Side-chain swaps in a nanobody against a COPA/B TPR domain

The target is a COPA/B TPR domain-containing protein from Bilateria, possibly a single domain of it. Its site is mostly helical and mixes nonpolar side chains with charged ones, chiefly lysine and arginine.

Target sequence: MVRNAKLVGQSIIAYLQKKGYPEVALHFVKDEKTRFSLALECGNIEIALEAAKALDDKNCWEKLGEVALLQGNHQIVEMCYQRTKNFDRLSFLYLITGNLEKLRKMMKIAEIRKDMSGHYQNALYLGDVAERVRILKNCGQSE

Starting nanobody: EVQLVESGGGLVQAGGSLRLSCVASGITISNNLMAWYRQPPGNERDWVATILDGFTFEADSVKGRFTVSRDNAKNTLYLQMNSLEPEDTATYYCWDKDNSIWGQGTLVTVSS

Predicted starting complex, target first:
Amino acid sequence: MVRNAKLVGQSIIAYLQKKGYPEVALHFVKDEKTRFSLALECGNIEIALEAAKALDDKNCWEKLGEVALLQGNHQIVEMCYQRTKNFDRLSFLYLITGNLEKLRKMMKIAEIRKDMSGHYQNALYLGDVAERVRILKNCGQSE
Amino acid sequence: EVQLVESGGGLVQAGGSLRLSCVASGITISNNLMAWYRQPPGNERDWVATILDGFTFEADSVKGRFTVSRDNAKNTLYLQMNSLEPEDTATYYCWDKDNSIWGQGTLVTVSS
Repeated sequence: MVRNAKLVGQSIIAYLQKKGYPEVALHFVKDEKTRFSLALECGNIEIALEAAKALDDKNCWEKLGEVALLQGNHQIVEMCYQRTKNFDRLSFLYLITGNLEKLRKMMKIAEIRKDMSGHYQNALYLGDVAERVRILKNCGQSE
Repeated sequence: EVQLVESGGGLVQAGGSLRLSCVASGITISNNLMAWYRQPPGNERDWVATILDGFTFEADSVKGRFTVSRDNAKNTLYLQMNSLEPEDTATYYCWDKDNSIWGQGTLVTVSS
């Protein structure tokens, strides 16, 4: 026989979610997957991050990253891409945030991984930044 | 003076565990791209594991058995090695890829 206390607790959580009280439902949560889902529903990204760290599950990190991106929380987005080993998006994040130091590190990581496509992509990103700086300096000197 | 000093190596039975430490001095490694490499007797250095921030990845040969981590307060890089096999026998090196600095190495011997 399955233990009734766990089933009753989950029924209360489901009921409160259906009634639009996810923040109240958090008080009854014992399961980290449920806690993650409810925290995202409540918009509580801090609790969602804590639950995602505890679960360390690729799907949770992907979902958290989507929500964090919509909120403009670049630090959480970076963490999510790191945990899911999404090298391409991580490199692009560093490009658009101007983090040249970490972008250079992503190129080194691609070299370690022997990922020729990623290595080229990061070199291209770094070349574009270096070229823009060079153009601006030349404009100041002769144009 | 900038140094990486590994410790924690030794002789261990197959199936056993060791934790290697790499203490950095003269630099702060908290934001650096750090790696563990190993050199089996008579062979070239092979990549083992890499860490940048909370981002870690390991060579396929050690995935699931070895875990790289970092304690920023102690300026120390760790390699937790579980389920050791005789083929894990090597000198293990800590590497700061950002500064191109190697440690002196620590010998790990795994006996049958």

Residues are numbered sequentially along each chain, not by an antibody scheme. All structures and binding effects here are computed, and none has been measured. Each mutant is built from and compared with the current lead, initially the starting nanobody.

Asn31Glu/Leu52Arg ranks far lower. In the lead, Asn31 in CDR1 makes a backbone hydrogen bond with target Lys105, and Leu52 in CDR2 rests against the same lysine. The mutant cannot be placed reliably. Arginine beside lysine may be repulsive, but the two swaps cannot be judged separately.

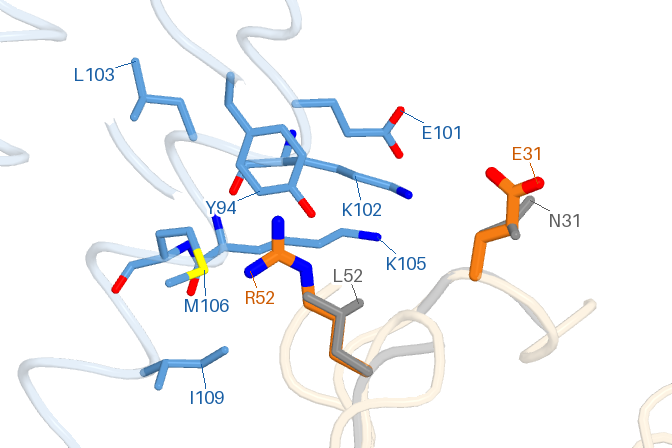
Asn31Glu/Leu52Arg is laid onto the lead's pose near target Lys102 and Lys105, with old side chains gray, new ones orange and target residues blue. Only one of the repeated predictions is pictured each time, with dashes for its possible hydrogen bonds; some don't hold up in repeat predictions, and the text doesn't count them.

With Leu52Asn/Gly54Leu, computed binding goes down. The leucine against target Lys105 becomes polar, while a CDR2 glycine that grazes target Gln82 gains bulk. Lost nonpolar contact at position 52 is a possible cause, though the binding geometry is uncertain.

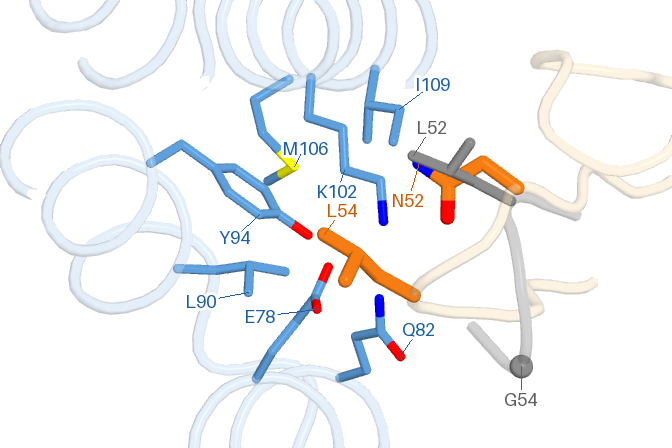
Leu52Asn/Gly54Leu is overlaid on the lead's pose near target Gln82, Met106 and Ile109.

Asp53Val is computed to be strongly unfavorable. Asp53 in CDR2 forms a salt bridge with target Lys102 while lying near the like charge of Glu78. Valine removes both effects and leaves no dependable pose, suggesting that the attraction outweighs the repulsion.

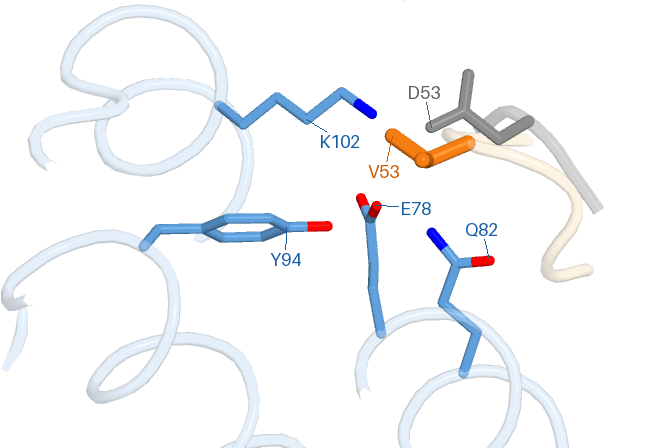
Asp53Val is superimposed on the lead's pose beside target Glu78 and Lys102.

Computed binding goes down sharply for Phe57Lys. The original CDR2 ring lies against target Ile109 and Arg113, and the mutant finds no convincing placement. Lysine probably suffers by bringing positive charge next to the arginine.

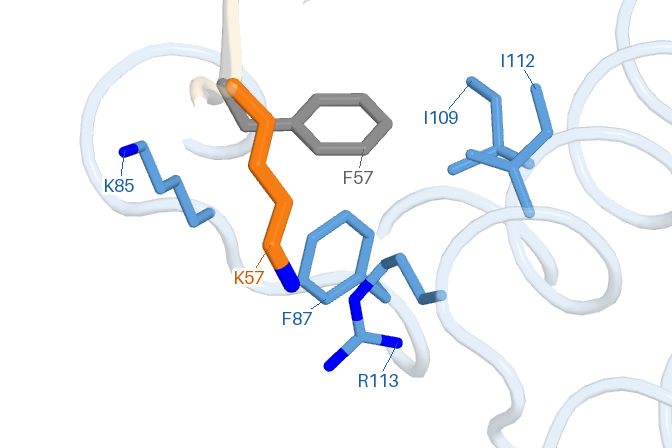
Phe57Lys is laid onto the lead's pose near target Ile109 and Arg113.

Leu33Lys/Phe57Val ranks much lower. Leu33 in CDR1 touches target Lys108 and Ile109, so the mutant adds a positive charge near a lysine while shrinking the side chain at position 57. Its pose is unresolved, and either swap could contribute.

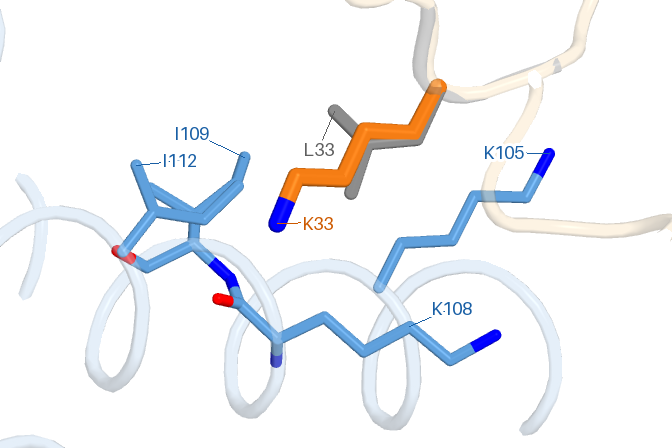
Leu33Lys is overlaid on the lead's pose beside target Lys108 and Ile109.

The swap Phe55Asn is computed to be highly unfavorable. Phe55 in CDR2 nestles among target Gln82, Lys85, Phe87, Leu90 and Ile109. A small amide is presumably a poor partner for this largely nonpolar patch, and no trustworthy pose emerges.

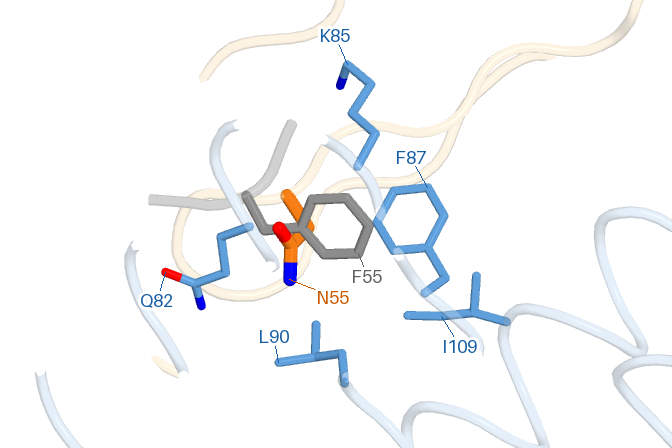
Phe55Asn is shown with target Gln82, Lys85, Phe87, Leu90 and Ile109.

Thr56Gln leaves computed binding about unchanged. Either side chain at this CDR2 position only brushes target Lys85, which may explain the indifference. Binder Lys97 in CDR3 loses its contact with target Ile112 at no evident cost. The starting nanobody remains the current lead.

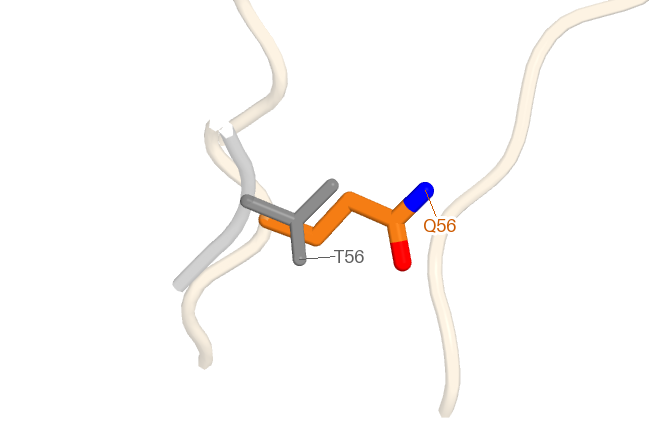
Thr56Gln is shown with no target residue near enough to draw.

For Leu33Phe, computed binding goes down steeply. Leucine fits against target Lys108 and Ile109, whereas the phenylalanine mutant has no well-defined placement. Both side chains are nonpolar, so size or shape is the likelier problem.

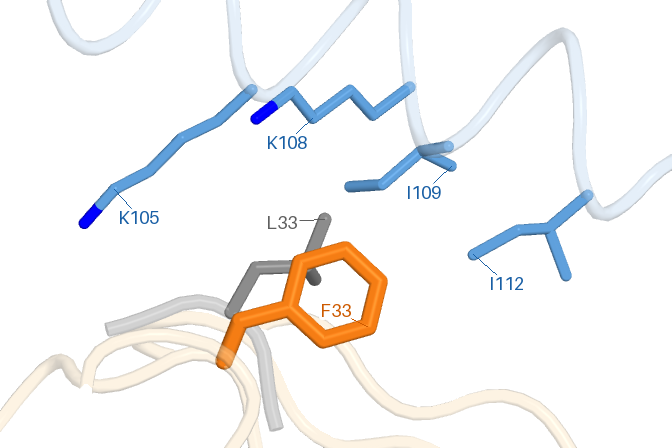
Leu33Phe is shown beside target Lys105, Lys108, Ile109 and Ile112.

Phe55Val/Phe57Val ranks higher and becomes the current lead. Val55 keeps target Gln82 and Phe87 but gives up Lys85, Leu90 and Ile109, while Val57 keeps Arg113 and trades Ile109 for Phe87. Backbone hydrogen bonds appear between binder Gly54 and target Gln82, and between binder Thr56 and target Lys85. In CDR3, Lys97 leaves target Ile112 and Asp98 loses its salt bridge to target Lys108. Smaller side chains may let the CDR2 backbone settle closer, although neither swap can be credited alone.

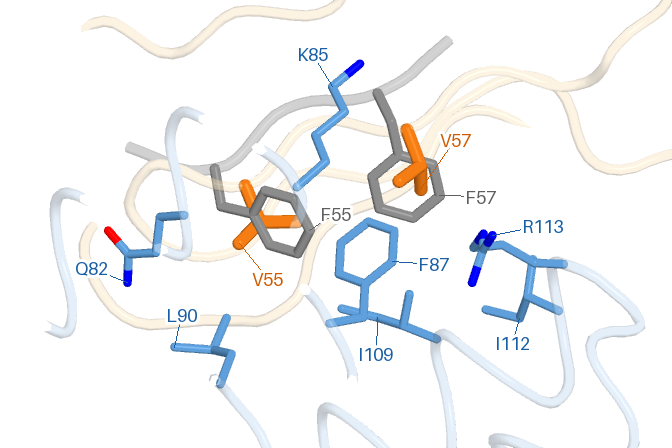
Phe55Val/Phe57Val is shown among target Gln82, Lys85, Phe87, Ile109 and Arg113.

Asp53Gln ranks far lower than this lead. Glutamine can form hydrogen bonds but cannot replace the salt bridge to target Lys102, and the mutant's position on the target is uncertain. Together with the valine result, this suggests that position 53 needs the negative charge itself.

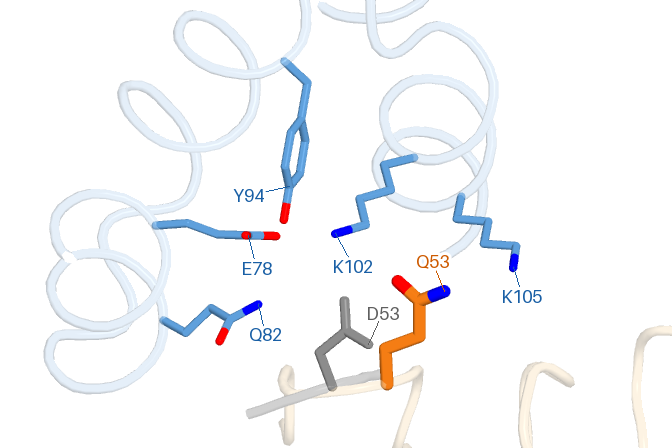
Asp53Gln is shown near target Glu78, Gln82 and Lys102.

Leu33Arg/Val57Gly is computed to be unfavorable. The nanobody adopts a different pose. Where Leu33 touches target Lys105, Lys108 and Ile109, Arg33 lies against Lys108 and Ile112, forming a salt bridge with Glu111 but sitting close to the positive charge of Lys108. Gly57 gives up target Phe87 and Arg113 and only skims Ile112. The new ion pair apparently cannot repay the repulsion and lost packing.

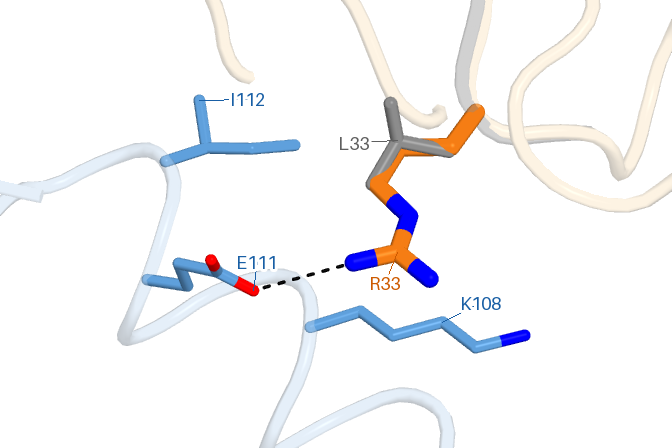
Leu33Arg is shown near target Lys108, Glu111 and Ile112, with the old binder laid onto the new pose.

With Gly54Leu, computed binding goes up, and the swap joins the two valines in the current lead. Leucine exchanges the glycine's backbone hydrogen bond to target Gln82 for packing against Met79 and Gln82, and binder Asp53 gains a hydrogen bond to that glutamine. The added nonpolar contact probably helps. This casts suspicion on Leu52Asn in the earlier pairing, though that mutant has a different parent.

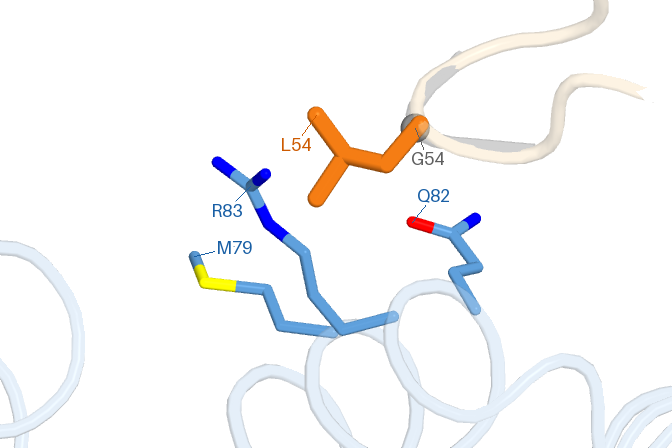
Gly54Leu is shown with target Met79, Gln82 and Arg83.

Leu33Tyr ranks much lower. Tyrosine touches the same target residues as leucine, namely Lys105, Lys108 and Ile109. However, binder Asn31 loses its backbone hydrogen bond with Lys105, and binder Trp95 loses contact with Lys108. As with phenylalanine, the ring may be too bulky, disturbing its neighbors' fit.

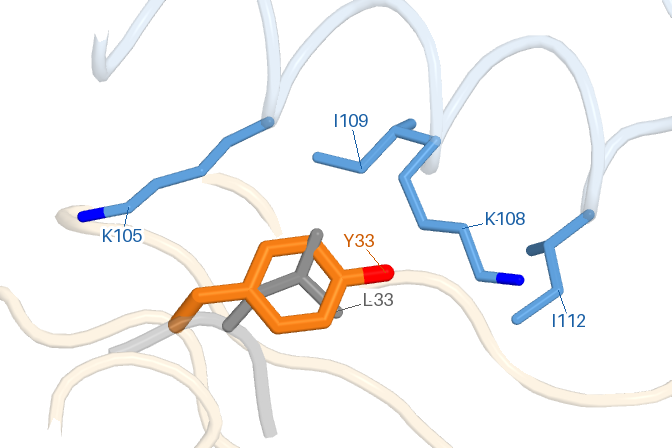
Leu33Tyr is shown beside target Lys105, Lys108 and Ile109.

Val55Leu is computed to be strongly favorable and is carried forward. Leu55 retains target Gln82 and Phe87 and also reaches Lys85 and Met106. Binder Leu54 gains backbone hydrogen bonds with target Gln82 and Arg83, and binder Glu58 forms a salt bridge with target Lys85, while binder Trp95 parts from target Lys108. Leucine seems to fill the patch better than valine while still letting the loop lie close. Since the Trp95 contact also disappears here, its loss alone is unlikely to explain the tyrosine result.

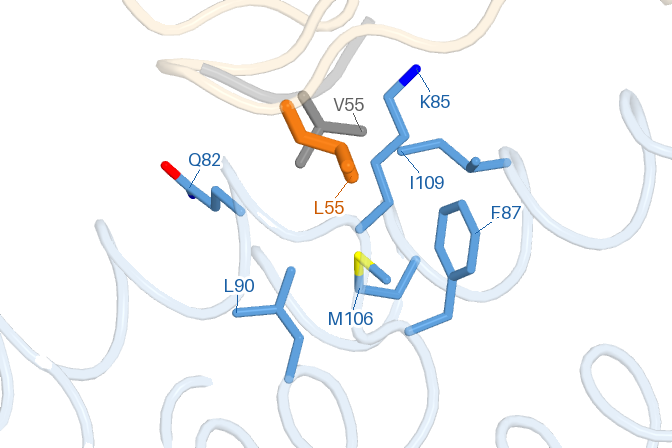
Val55Leu is shown among target Gln82, Lys85, Phe87 and Met106.

Computed binding goes down for Leu54Pro/Lys97Ser. Pro54 still touches target Gln82 and Arg83 but loses Met79 and the backbone hydrogen bonds. Neighboring Asp53 escapes target Glu78 but forfeits its links to Gln82 and Lys102. Ser97 scarcely reaches target Lys108, against which Lys97 rests, although binder Trp95 gains contact with Lys108 and Ile112. Proline, rigid and lacking a backbone NH, may distort CDR2, but its effect is not separated from the serine's.

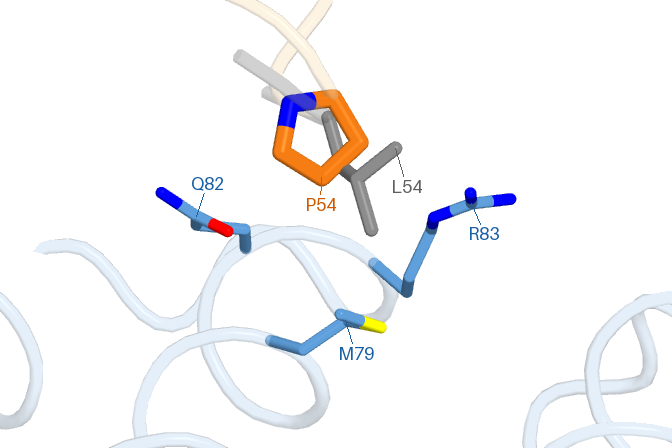
Leu54Pro is shown with target Met79, Gln82 and Arg83.

The best design overall carries Gly54Leu/Phe55Leu/Phe57Val. It ranks far higher than the starting nanobody, and its interface is predicted with confidence.

Final nanobody: EVQLVESGGGLVQAGGSLRLSCVASGITISNNLMAWYRQPPGNERDWVATILDLLTVEADSVKGRFTVSRDNAKNTLYLQMNSLEPEDTATYYCWDKDNSIWGQGTLVTVSS

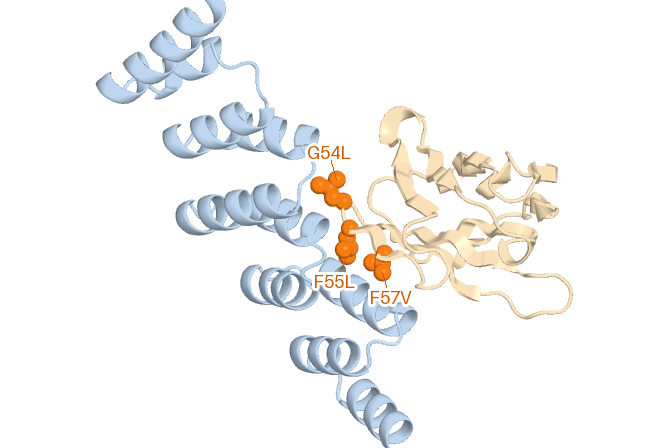
The whole final complex is shown with the target pale blue, the binder pale orange and the side chains of Gly54Leu/Phe55Leu/Phe57Val as orange spheres.

Against this target, the predictions favor a CDR2 that combines aliphatic side chains with backbone hydrogen bonds to target Gln82, Arg83 and Lys85. They favor leucine at binder position 54 against target Met79, leucine at 55 against Phe87 and Met106, and, in that company, valine at 57 against Phe87 and Arg113. They also favor keeping binder Asp53 opposite target Lys102, Leu33 against target Lys105, Lys108 and Ile109, and, less certainly, Leu52. The swaps to avoid are neutral replacements for Asp53, aromatic rings at 33, asparagine at 55 and lysine at 57. Positive charge at 33 or 52, proline at 54 and glycine at 57 also look unfavorable, though that evidence comes only from double mutants.